# Side-chain swaps in an antibody Fv against a putative quinol monooxygenase

The site on this putative quinol monooxygenase from Bacillaceae mixes greasy and charged side chains across helices and loops. A binder has to cover the nonpolar patches without stranding the charges beside them. The structures and binding effects described here are plausible, but all are computed rather than measured.

Target sequence: MHMVHVAIHVKEEFITPFKEAIKENASHSIQEEGVIAFDVLQDQEDNKRFTLVEIYKTPQDQKRHRETDHFLRFKSVIPQMLAEPYTIQTFDRIFSGIPRT

Starting Fv: VH: EVQLQQSGAELVKPGASVKLSCKASGYTSKFDPMHWVKQRPGRGLEWIGRIFPGYSIVKYNLKFKSKATLTVDKPSSTAYMQLSSLTSEDSAVYYCARDAYSAGGSMNYWGQGTTLTVSS VL: QAVVTQESALTTSPGETVTLTCRSSTGVGGFNNTANWVQEKPRHLFTGLIGGTSNRVPGVPARFSGSLIGNKAALTITGAQTEDEAIYFCALQHNDVVVFGGGTKLTVL

A model of the two together, with the target as the first chain:
């Protein structure tokens, strides 16, 4: 599995438009065969900060995700909304705890 | 595709205000800004500002910040630009231009332009 | 405030490849720093060609391409046609602000 965290910091006036844009991108992203998870988290103490938690089957599936129409739409609009460049970290998962329902 | 229909030519007196319109049709998104651009002969193109439809979030070129006001009427898909305290320097052709992020860029689709003449 | 510079005029012939350039004092590329190319034909006919530095607008002929060459944005017309005679503006977007270049008049003879 290919684990990715994206840290995003938006301008105050763009909080609402960003949430709409990222929800649209995320809702299409979870339909991609190579995407296992695509969570959008908003920081509880700073509502301008978000973390995307993305899980792909392989690094190549992340590459295919970046070629999709929904990603290209998202990428084209968000620069105007950002207070600073986003950052990306990739991880190896050394433990996975999934609670039972 | 996106089509932009602008309002007709205006002839106005100095000191007045005018409100220009730009109606969008075809595929659009609330994330696609509408830009306004000024063209005078020999002066090239000047970016006035842009507005995000549905959110009324506006950015102005500082040169136009006290001259232009951008608004949107969401039900009619119509963007407006009001120009105040008109002088002969405001005589120009004004364009609206729309981003289409699905096309990967800015100012992808343009209106036909509106000629404004400020004359005493 | 950025200054955006384009060639004032270029001449080419049908079938030739021509490259128009666009430079900014603040650079091109990187965070929130993209180039857009727009064509003006007579009677105020404006057509978007390239957005996001390299993305062709749907319906624009494949002979038009956008790129970065060093510290400049470039519009390349591969196999110019007589109908490509027009004025070409670059629009540089830097942190929500758009600045137009002066335009390049392309003559195709």

Numbering is sequential along each chain. Binder residues are marked heavy or light, and all others belong to the target. Each step is compared with the template, the best design so far, and its swaps are carried forward only where stated.

Step 1. Light F31A is predicted to bind more weakly. The phenylalanine, in CDR-L1, lies against target loop residues L82, E84 and P85, whereas the alanine variant has no reliable pose. A methyl group probably covers too little of this loop.

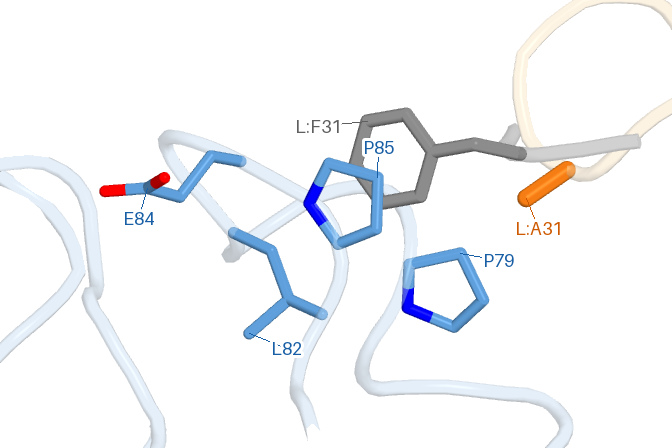
Light F31A near target L82, E84 and P85, with the old side chain gray, the new one orange and target residues blue. The close-ups each come from a single predicted structure, whose polar contacts are dashed; the description keeps to bonds found in a majority of the models.

Step 2. With light F31D, predicted affinity is about the same. The ring's contacts give way to a salt bridge with target K75 and a hydrogen bond to Y86, and light N32 no longer rests on P79. The new polar partners may offset the lost packing, so an aromatic ring is not the only option here.

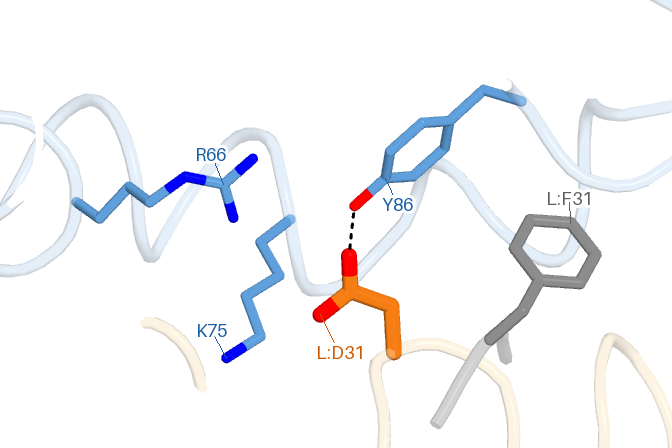
Light F31D with target R66, K75 and Y86, the old binder laid onto the new pose.

Step 3. Heavy K30R+F52N is predicted to bind far more weakly. In the template, heavy K30 in CDR-H1 forms a salt bridge with target E20, and heavy F52 in CDR-H2 sits against F14 and Q80. The variant cannot be placed with confidence. Arginine keeps the charge while asparagine gives up a nonpolar face, making the latter the likelier cause, but this step cannot separate them.

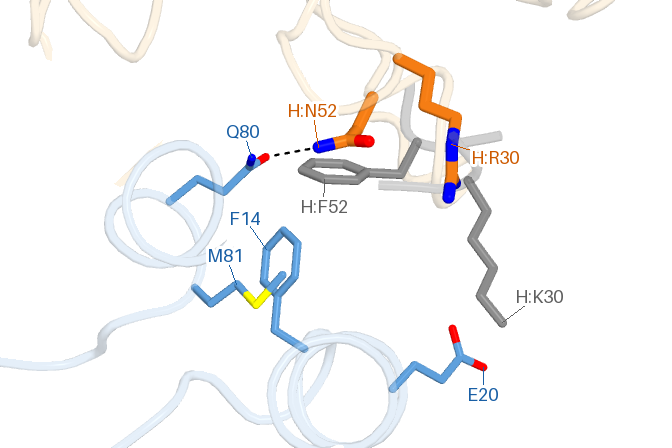
Heavy K30R+F52N near target F14, E20, Q80 and M81.

Step 4. Heavy Y55V gives much lower predicted affinity. The CDR-H2 tyrosine lies along a target helix at P17 and E20, and with valine the pose is uncertain. A short, branched side chain probably cannot span the same surface.

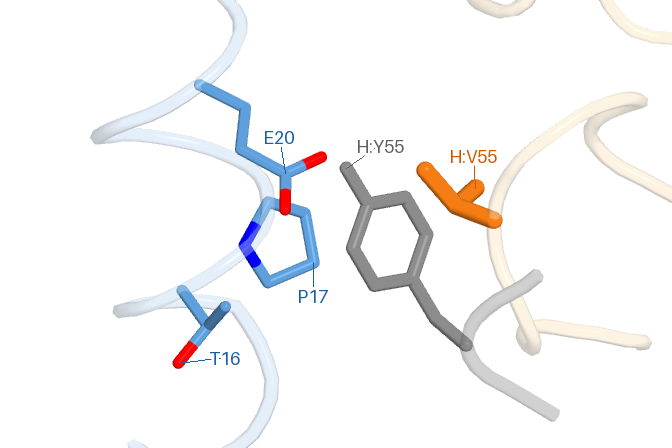
Heavy Y55V near target T16, P17 and E20.

Step 5. Heavy S106A is predicted to bind more tightly and becomes the template. Neither side chain at this CDR-H3 position holds a steady contact with the target, and the hydrogen bond from heavy R50 to target Q80 disappears. The contacts do not explain the gain, though an effect on loop shape is possible.

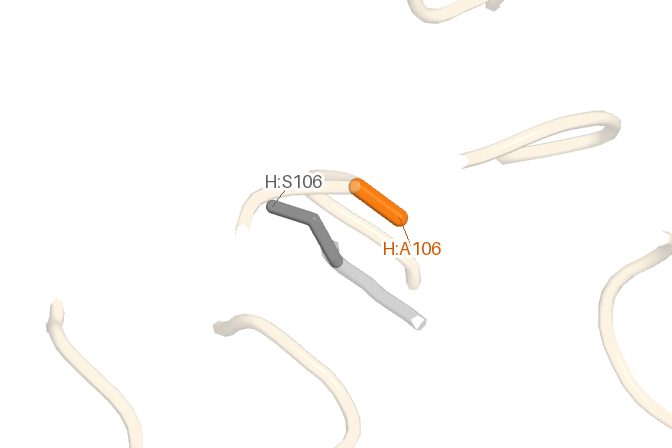
Heavy S106A, with no target residue close enough to be drawn.

Step 6. Predicted affinity is far lower with heavy I57G. The CDR-H2 isoleucine nestles against target E13, F14 and P17, and no dependable pose emerges without it. Glycine removes this nonpolar cover and may also loosen the loop.

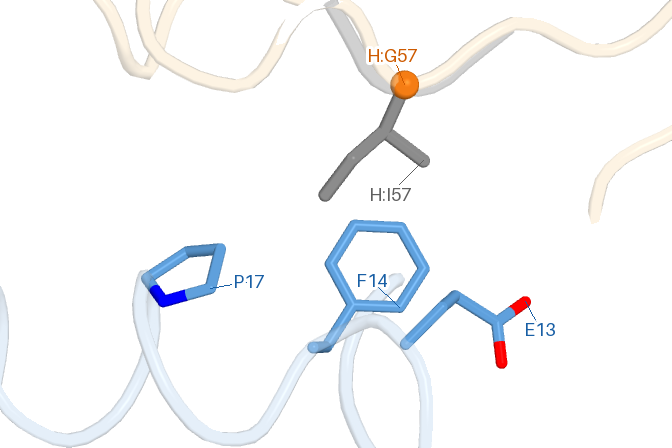
Heavy I57G near target E13, F14 and P17, the variant laid onto the earlier design's pose.

Step 7. Light D96Y is predicted to bind more weakly. The aspartate, in CDR-L3, pairs with target K11, while the tyrosine variant's placement is unresolved. A neutral ring cannot form that salt bridge, and its bulk may add to the cost.

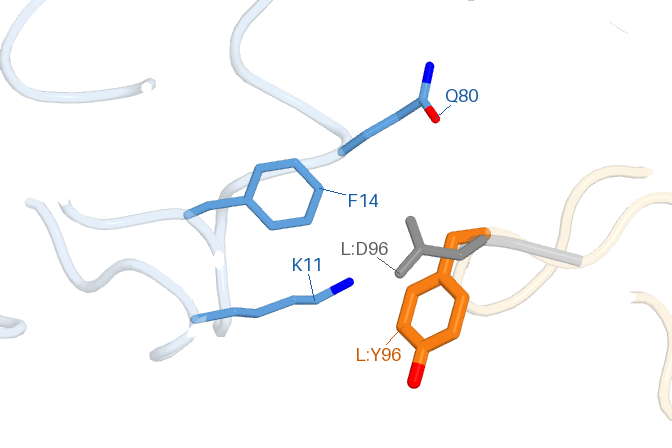
Light D96Y near target K11, F14 and Q80.

Step 8. For heavy F52S, predicted affinity is much lower. The phenylalanine meets target F14 and Q80, but the serine variant has no trustworthy pose. A small polar group seems a poor partner for the F14 ring. This suggests that heavy F52N could account for step 3, though heavy K30R remains untested alone.

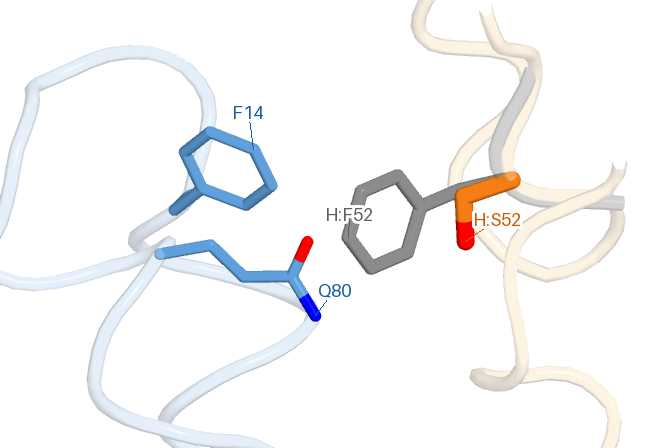
Heavy F52S near target F14 and Q80, the variant laid onto the earlier design's pose.

Step 9. Heavy S102H + light F31R is predicted to bind far more weakly. In the template, heavy S102 in CDR-H3 only grazes target S76, while light F31 covers L82, A83, E84 and P85. The variant's binding geometry is uncertain, and either swap could be responsible.

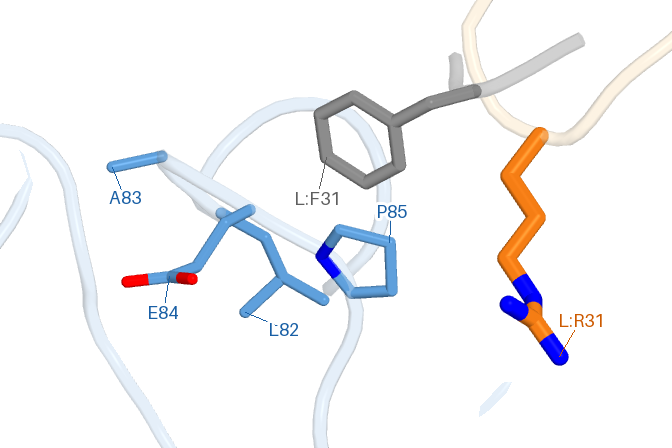
Light F31R near target L82, A83, E84 and P85, the variant laid onto the earlier design's pose.

Step 10. Light F31R alone gives far lower predicted affinity. No reliable pose replaces the ring's contacts with target L82 through P85. This swap is therefore enough to explain step 9, leaving the histidine's effect unknown. Despite nearby target E84, arginine seems to lose the packing without compensation, and it could not pair with K75 as aspartate does.

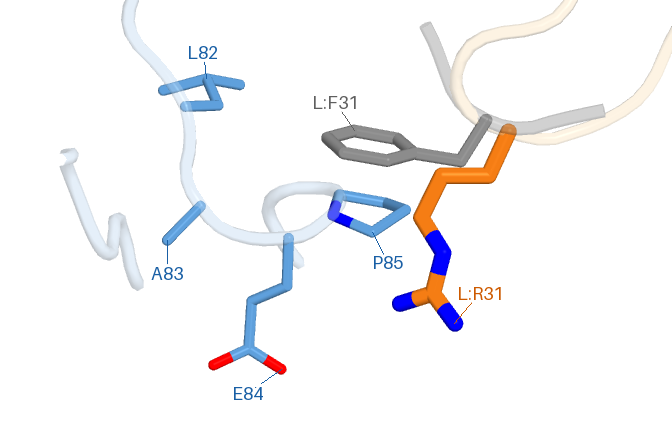
Light F31R near target L82, A83, E84 and P85.

Step 11. Heavy G104T leaves predicted affinity essentially unchanged. The CDR-H3 glycine just brushes target S76, and threonine brushes both S76 and Q80. Such glancing contacts apparently add little.

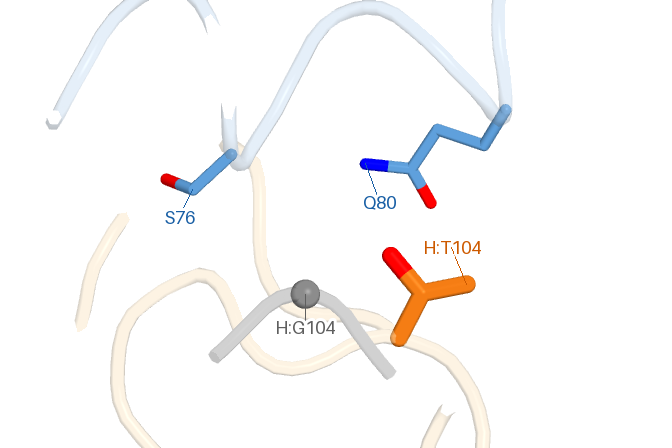
Heavy G104T near target S76 and Q80.

Step 12. Heavy Y55I is predicted to bind much more weakly. In this template the tyrosine covers target T16, P17 and E20 and hydrogen-bonds to E20, whereas the isoleucine variant cannot be positioned reliably. Together with valine, this suggests that nonpolar character is not enough, and that the ring's reach, its hydroxyl or both matter.

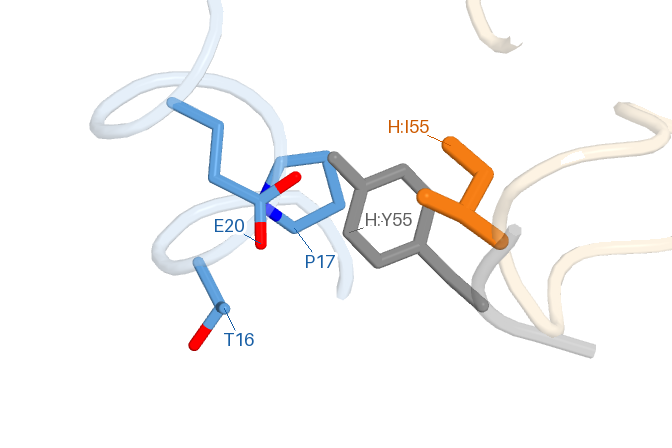
Heavy Y55I near target T16, P17 and E20.

Step 13. With heavy M107D, predicted affinity is higher, and the swap joins the template. Neither residue makes steady contact with the target, but neighbors in CDR-H3 change partners. Heavy Y101 leaves target R73 and gains contact with Q80. The backbone hydrogen bond to target S76 passes from heavy Y101 to heavy S102, and heavy A103 settles against target D69. The gain may come indirectly from a reseated loop.

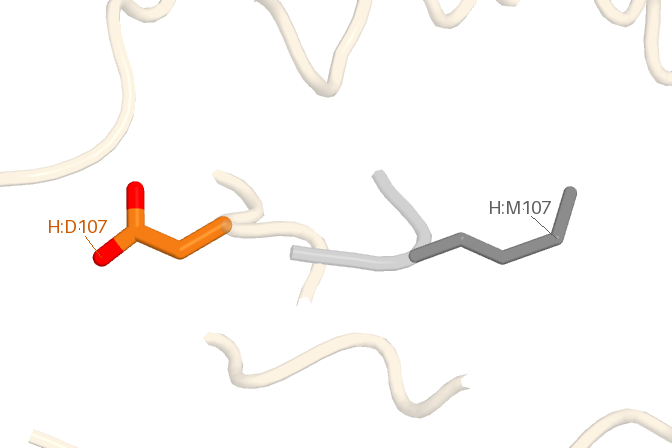
Heavy M107D, the old binder laid onto the new pose, with no target residue close enough to be drawn.

Step 14. Light D96T is predicted to bind more weakly. The salt bridge with target K11 dwindles to a faint touch, and heavy Y55 loses contact with T16. Since both a small and a large neutral residue fall short, the negative charge is probably what counts.

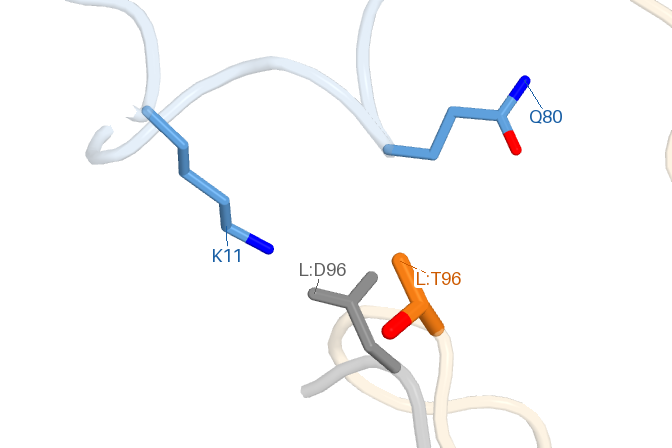
Light D96T near target K11 and Q80.

Step 15. Heavy F52L+D99E is predicted to bind more tightly, and both swaps are kept. Leucine retains the contact with target F14 but not Q80, which heavy Y101 also leaves. Neither acid at heavy 99, in CDR-H3, engages the target steadily. The contacts do not explain the gain, and neither swap can take sole credit. Still, unlike serine or asparagine, leucine keeps a nonpolar surface facing F14.

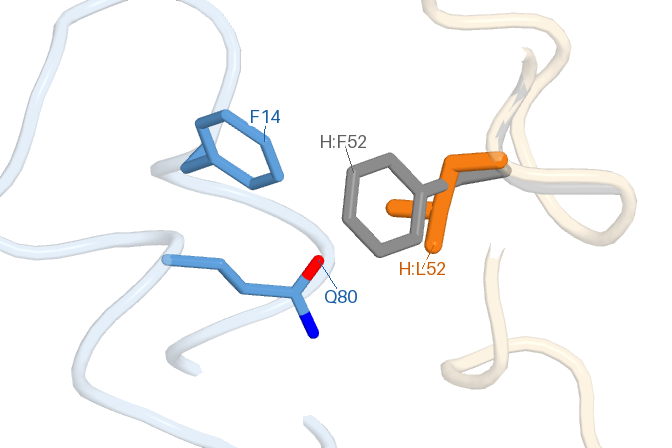
Heavy F52L near target F14 and Q80.

The best design carries heavy F52L+D99E+S106A+M107D with the light chain unchanged. It has a confidently modelled interface and is predicted to bind far more tightly than the starting Fv.

Final Fv: VH: EVQLQQSGAELVKPGASVKLSCKASGYTSKFDPMHWVKQRPGRGLEWIGRILPGYSIVKYNLKFKSKATLTVDKPSSTAYMQLSSLTSEDSAVYYCAREAYSAGGADNYWGQGTTLTVSS VL: QAVVTQESALTTSPGETVTLTCRSSTGVGGFNNTANWVQEKPRHLFTGLIGGTSNRVPGVPARFSGSLIGNKAALTITGAQTEDEAIYFCALQHNDVVVFGGGTKLTVL

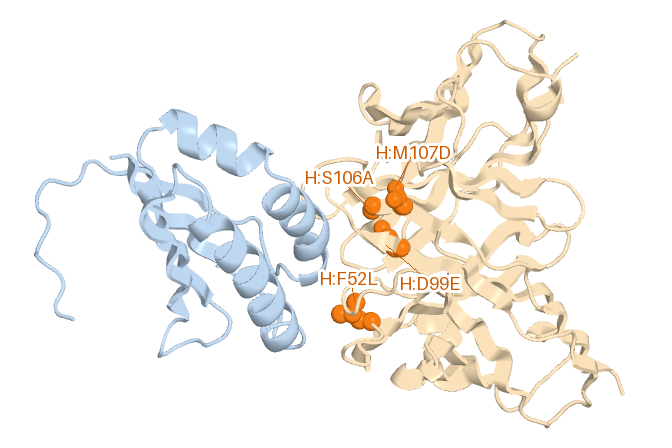
The whole final complex, with the target pale blue, the binder pale orange and side chains that differ from the start as orange spheres.

The predictions favor a binder that covers the target's F14 and P17 patch with substantial side chains: a nonpolar leucine or phenylalanine at heavy 52, tyrosine at heavy 55 reaching E20, and isoleucine at heavy 57. They also favor an acid at light 96 facing target K11, and phenylalanine at light 31 on the L82 to P85 loop, although aspartate does about as well through other partners. Heavy K30 pairs with target E20 and heavy F31 spans both helices, but neither is tested alone. In CDR-H3, the models favor alanine at heavy 106 and aspartate at heavy 107, probably for indirect reasons. They disfavor small polar residues at heavy 52, branched aliphatic ones at heavy 55, glycine at heavy 57, neutral residues at light 96, and alanine or arginine at light 31.